# Editing a minibinder against a DUF6894 protein

The surface covered by the binder combined hydrophobic side chains, a helix bearing several glutamates, and exposed backbone. It belonged to a DUF6894 domain-containing protein from Phreatobacter.

Target sequence: MASYLFDLDEDGSSLPAEQSLDFPTSQAACSEAVRALSEMMAETLLSNGHSRYLCITVRNGVGAAIFRASLKYDAQTLCSGTRPEPE

Starting binder, 69 residues: MLIELLLELIELLNEAEEEEDKAELQAKALRLRLRMKRMYRRSSSDDEDEEIYKKFMKTFKRILKIIKK

The two are predicted to dock like this:
Amino acid sequence: MASYLFDLDEDGSSLPAEQSLDFPTSQAACSEAVRALSEMMAETLLSNGHSRYLCITVRNGVGAAIFRASLKYDAQTLCSGTRPEPE
Amino acid sequence: MLIELLLELIELLNEAEEEEDKAELQAKALRLRLRMKRMYRRSSSDDEDEEIYKKFMKTFKRILKIIKK
């Protein structure tokens, strides 16, 4: 068991960890960070959210970053950018 | 809604007192905590939202104590 910190970044706004969680290995902590990232992006998209970038950084018990994972969503309506000019 | 996340965590607390799978409980607690931090940052941060957040963190710490048993 070791302690890990999970920092969140949403569209450039940092939400640093306030409390550590214990996991048996760093691999377990990193796997849960990936799962949380996926869940939060899906929640945003299903709720008509506009979040385009989520990142989780895992830090070990001494505060050193050991893992970072991110998801980016980019969606574009392709018909809205074209207008004929009148003469 | 912040209150919806608090209610989910309270439900997890009730499961934690009867459930033996501590790894799954910790994973669920982590995901709820991250969702709450994000939603609280985006909220208006009025007195009601602050009180809900404080109760959430108190409940979260209680779940961690159960997991450590």

The binder's second helix lay across this surface, with support from its third. Each mutant was made from the best design so far, the incumbent, and compared with it. All structures and binding effects here, however plausible, were computed rather than measured.

## 1. L30R, K37E, R41M

For this mutant, the interface was predicted to bind worse. Binder L30 had rested against target F6 and L21, while K37 and R41 had hydrogen-bonded to target backbone between S14 and P16. No reliable binding pose emerged. Burying a charge and removing two hydrogen-bond donors could both have hurt.

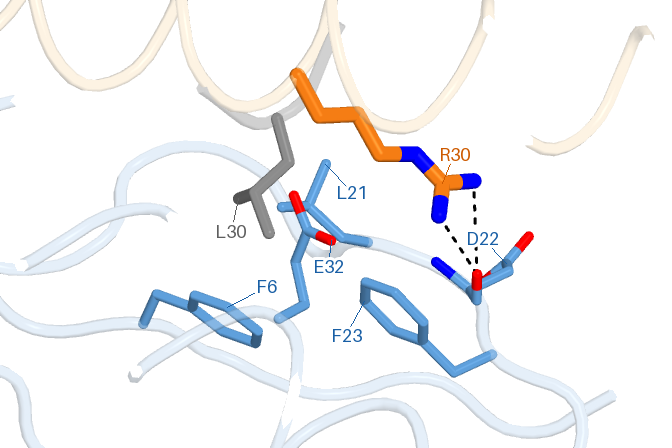
L30R near target F6, L21 and F23, with the old side chain gray, the new one orange and target residues blue. These views use one predicted model apiece and draw its polar contacts as dashes; the discussion ignores those that don't recur across predictions.

## 2. Q26L, R41L

These edits reduced predicted binding. Binder Q26 and R41 had hydrogen-bonded to the backbone of target D22 and S14, respectively. Leucine side chains cannot do this, but the mutant could not be docked with confidence, leaving the cause uncertain.

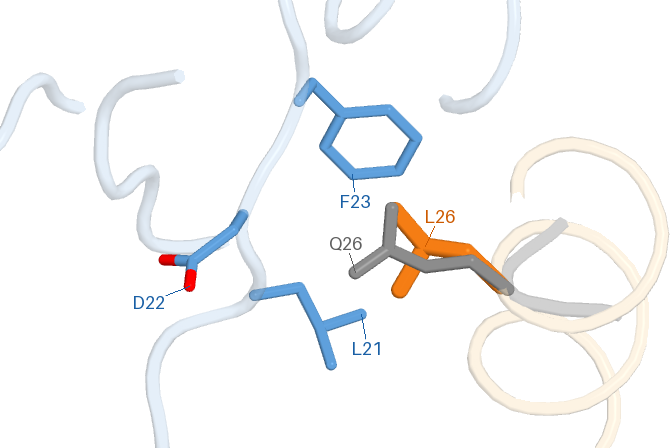
Q26L, overlaid on the earlier pose, near target L21, D22 and F23.

## 3. A27G

A27G was a probable improvement in the model and became the incumbent. Binder A27 had pressed against target E32, whereas glycine only grazed E32 and F23. Losing the methyl group may have relieved a tight fit.

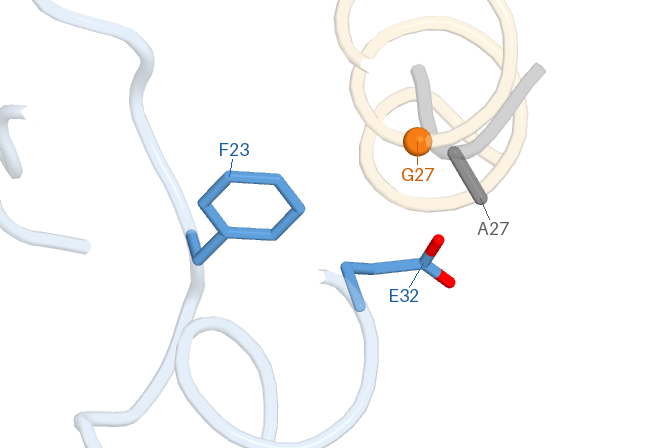
A27G beside target F23 and E32.

## 4. Q26I, K69Q

The computed verdict on this pair was a gain, and both were kept. Binder Q26 had contacted target L21, D22 and F23; isoleucine touched only F23, a suitable hydrophobic partner. Position 69 made no lasting contact either way. Binder R33 also reached target L21, while K37 lost its packing against target L15. Neither edit could be credited alone.

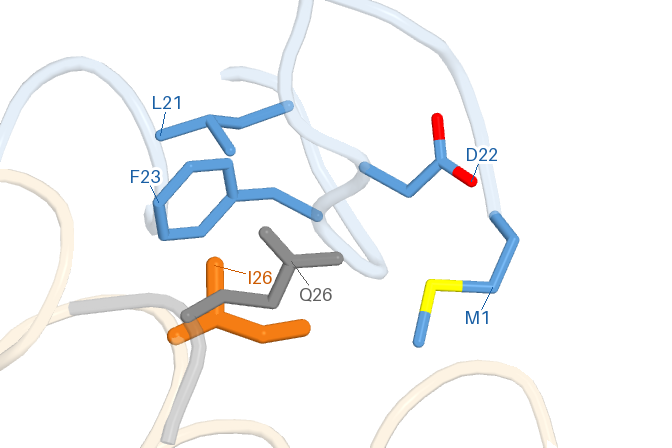
Q26I near target L21, D22 and F23.

## 5. R31F

The R31F mutant showed far poorer predicted binding. Binder R31 had formed salt bridges with target E32 and E39, despite the target's own positive R35 nearby. Phenylalanine lay against target E39 and M40 but could pair with neither glutamate. Binder R38 also lost contact with target L8 and L54. This single edit suggested that hydrophobic bulk could not replace the charge pairing.

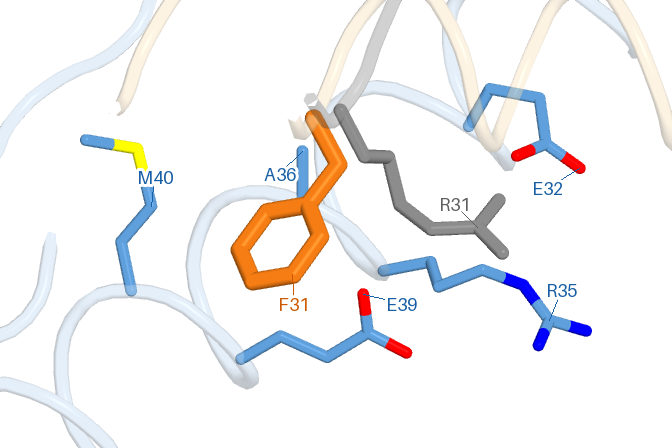
R31F near target E32, R35, A36, E39 and M40.

## 6. A23D, E50I, K61N

With these edits, the interface was expected to bind better, and all three were carried forward. Binder positions 23 and 50 made no steady contact before or after. N61 hydrogen-bonded to target Q19, which K61 had not, and binder R33 did too, while L64 lost its contact with Q19. The new bonds may have helped.

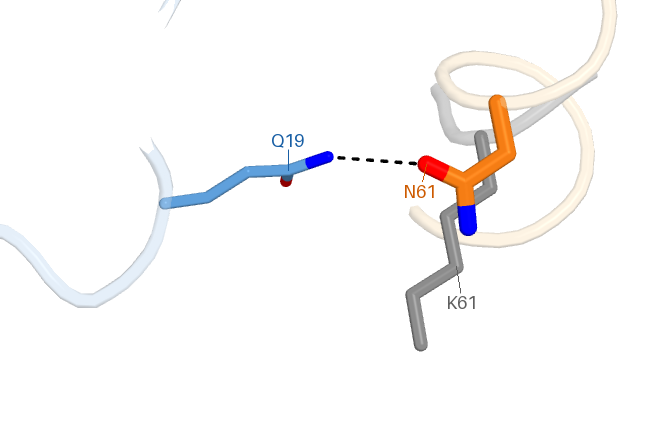
K61N beside target Q19.

## 7. I26A, R33H, L34A

This combination sharply reduced modelled binding. Binder H33 lost arginine's hydrogen bond to target Q19. The alanines at 26 and 34 still touched target F23 and M40, respectively, but presumably buried less hydrophobic surface than the larger residues had.

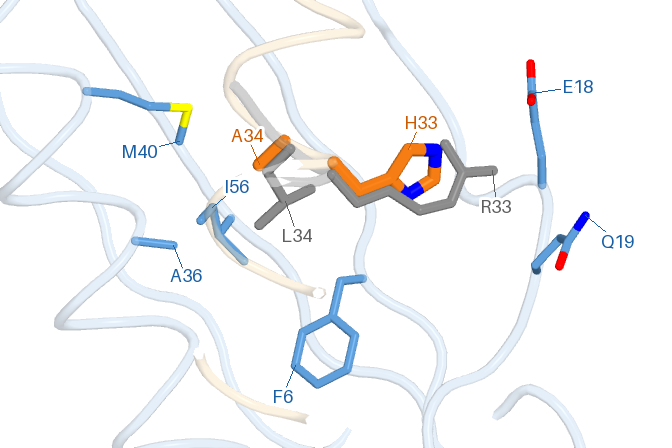
L34A and R33H near target F6, E18, Q19 and M40.

## 8. E4R, L7M, D47E

These edits were a probable wash in the model, so the incumbent stayed. None of the three positions held a contact with the target before or after. Binder R35 gained packing against target E43, while both hydrogen bonds to target Q19 vanished, hinting that they were dispensable.

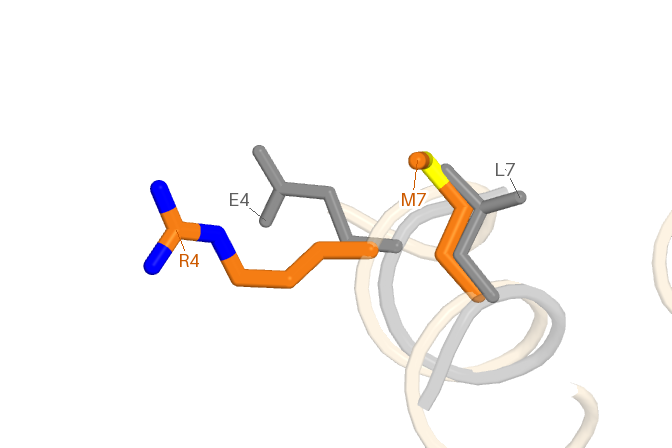
E4R and L7M, with no target residue close enough to draw.

## 9. L9I, N14R, R41A

The predicted verdict was a gain, and this mutant became the incumbent. Binder positions 9 and 14 stayed off the interface. R41 had hydrogen-bonded to the backbone of target S13 and S14; alanine kept only the packing against target L15. The bonds to target Q19 disappeared here too. The contacts did not explain the gain, but they showed that R41 was not essential.

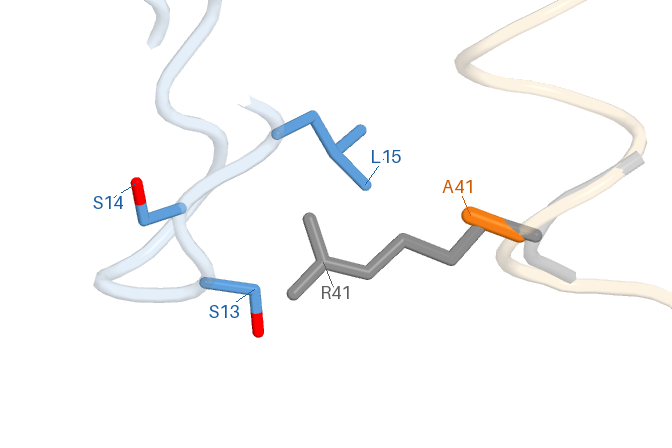
R41A beside target S13, S14 and L15.

## 10. L30I, F60S

This mutant showed much poorer computed binding. Isoleucine at binder position 30 retained target F6, L21 and F23 but lost E32. Binder F60 had covered target L21, whereas the small, polar serine made no persistent contact. Either the altered branching or the missing ring could have loosened this hydrophobic cluster.

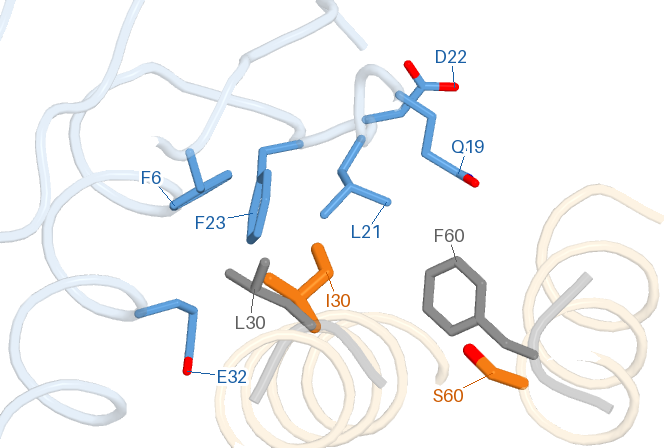
L30I and F60S near target F6, Q19, L21, F23 and E32.

## 11. L30M, R31E

For this pair, the interface was predicted to bind far worse, and no dependable pose was found. Glutamate put a negative charge where binder R31 had paired with target E32 and E39, making repulsion a likely cause. Methionine's effect on the packing of binder position 30 against target F6, L21 and F23 could not be separated out.

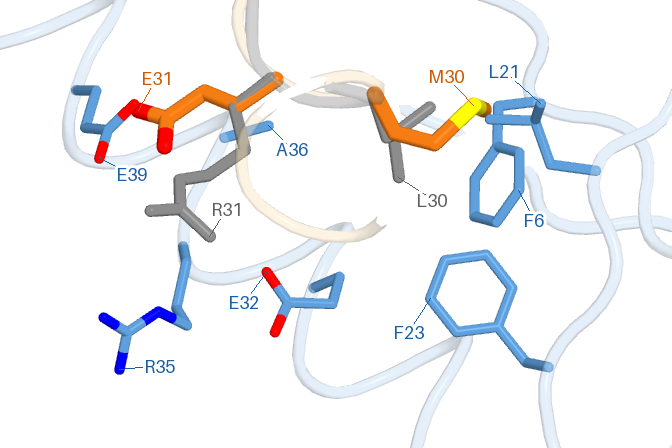
R31E and L30M, overlaid on the earlier pose, near target F6, L21, E32 and E39.

## 12. R31A, L34K

These edits greatly reduced expected binding. Alanine removed the side chain behind binder R31's two salt bridges, and lysine brought charge to where L34 had met the nonpolar target M40. Both were plausible liabilities, though the mutant's placement was too uncertain to reveal new contacts.

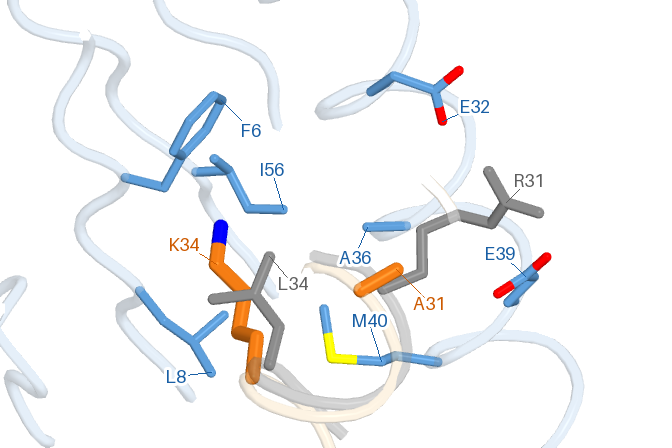
R31A and L34K, overlaid on the earlier pose, near target E32, E39 and M40.

## 13. R35P, R42M, F60Y

This trio was a probable severe impairment, with no trustworthy modelled pose. Binder R35 and R42 had formed salt bridges with target E43 and E10, respectively, and both charges were removed. Proline may also have distorted the main binding helix, while tyrosine added a hydroxyl to the ring that had met target L21.

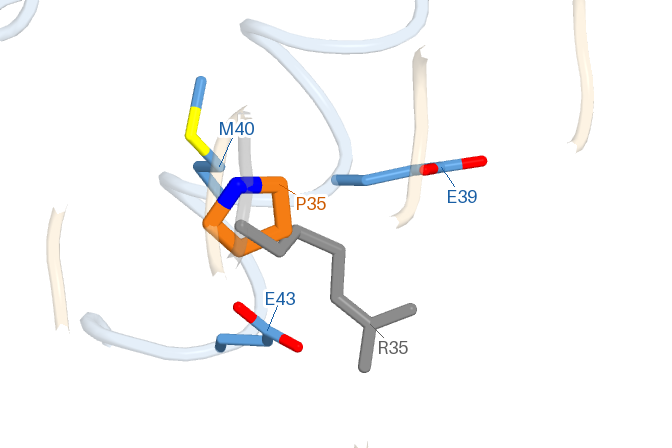
R35P, overlaid on the earlier pose, near target E39, M40 and E43.

## 14. E20G, I67L

The computed verdict was a gain, and both edits were kept. Neither position touched the target steadily, before or after. Elsewhere, binder D23 reached target P24, R38 met target L54, and Q69 hydrogen-bonded to the backbone of target D22. A more flexible loop at 20 or repacking at 67 may have let the helices settle differently.

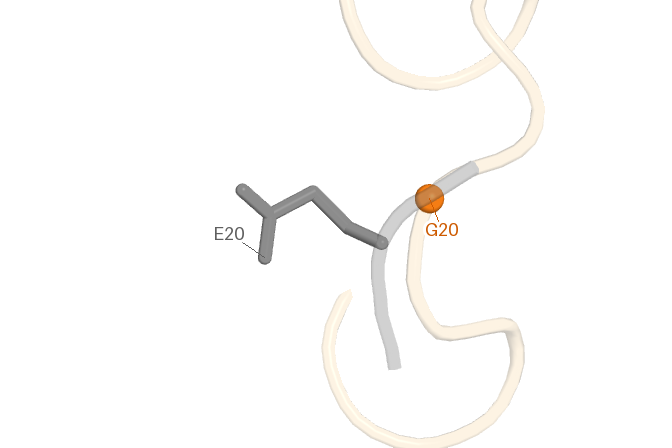
E20G, with no target residue close enough to draw.

## 15. S45G, D47E, K65A

This mutant showed poorer predicted binding. All three positions remained off the interface, yet binder Q69 lost its hydrogen bond and packing with target D22. Any effect was presumably indirect.

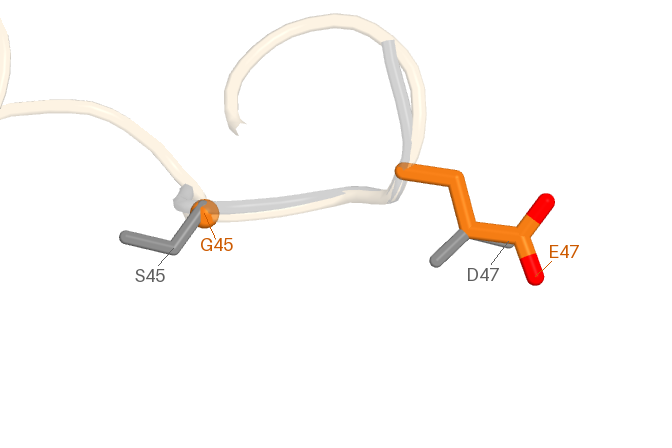
S45G and D47E, with no target residue close enough to draw.

## 16. G27A, S45G

With these edits, the interface was modelled to bind worse. Binder A27 again pressed against target E32, G45 made no contact, and binder D23 lost target P24. This agreed with a tight fit at 27, although S45G, shared with mutant 15, might also have contributed.

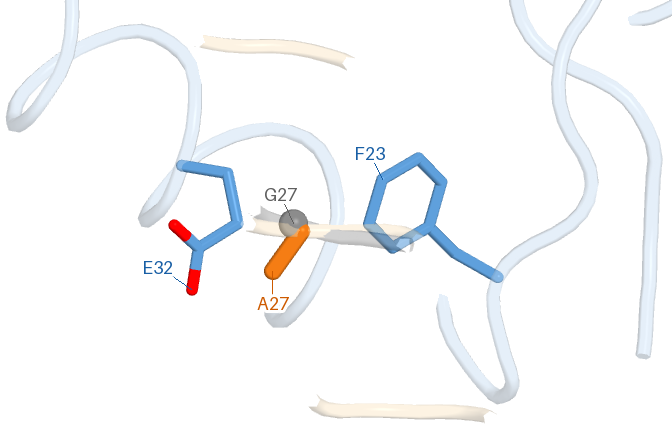
G27A beside target F23 and E32.

## 17. I26L, R31K, R42K

These conservative edits greatly reduced predicted binding. Binder L26 still met target F23, and K42 still paired with target E10. K31, however, bridged only target E39 and lost E32, perhaps because lysine's single amino group cannot span two acids as arginine's broad guanidinium can. Binder R38 also lost its salt bridge to target E43, and a new one from K68 to target D22 evidently did not compensate.

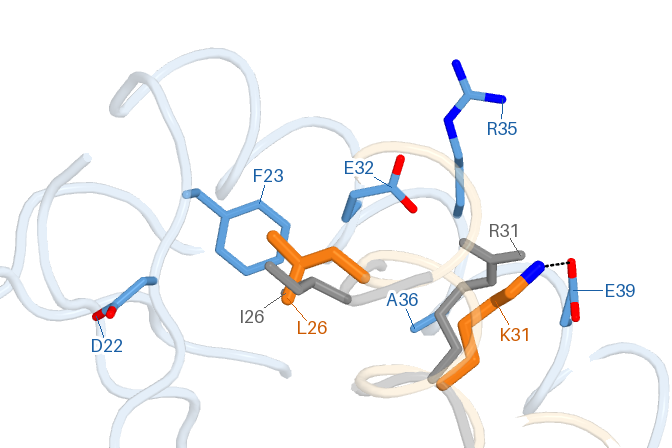
R31K and I26L near target F23, E32, A36 and E39.

## What this target wants from a binder

Mutant 14 was the best design overall, with a confidently modelled interface and far better predicted binding than the start.

Its sequence: MLIELLLEIIELLREAEEEGDKDELIGKALRLRLRMKRMYARSSSDDEDIEIYKKFMKTFNRILKILKQ

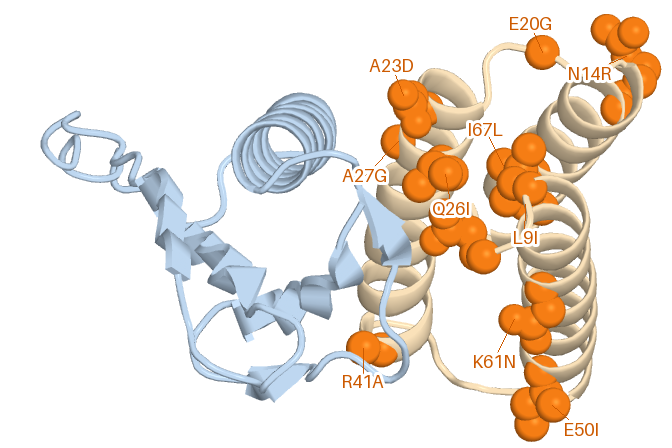
The final complex, with the target pale blue, the binder pale orange and side chains that differ from the start as orange spheres.

The predictions favored arginine at binder position 31, bridging target E32 and E39. Every mutant that replaced it fared far worse, although only R31F isolated the position. Binder R35, R38 and R42 extended the charge pairing to target E43 and E10, and K37 bonded to target backbone at L15 and P16, though none was tested alone.

Beside these charges, the favored design kept substantial hydrophobic side chains: binder I26, L30 and L64 around target F6, L21 and F23, L34 against target M40, and F60 against target Q19. Glycine was preferred to alanine at binder position 27, and alanine sufficed at 41.

The predictions argued against removing or reversing the charge at 31 and, less directly because edits came together, against charging or shrinking the hydrophobic anchors or placing proline in the second helix.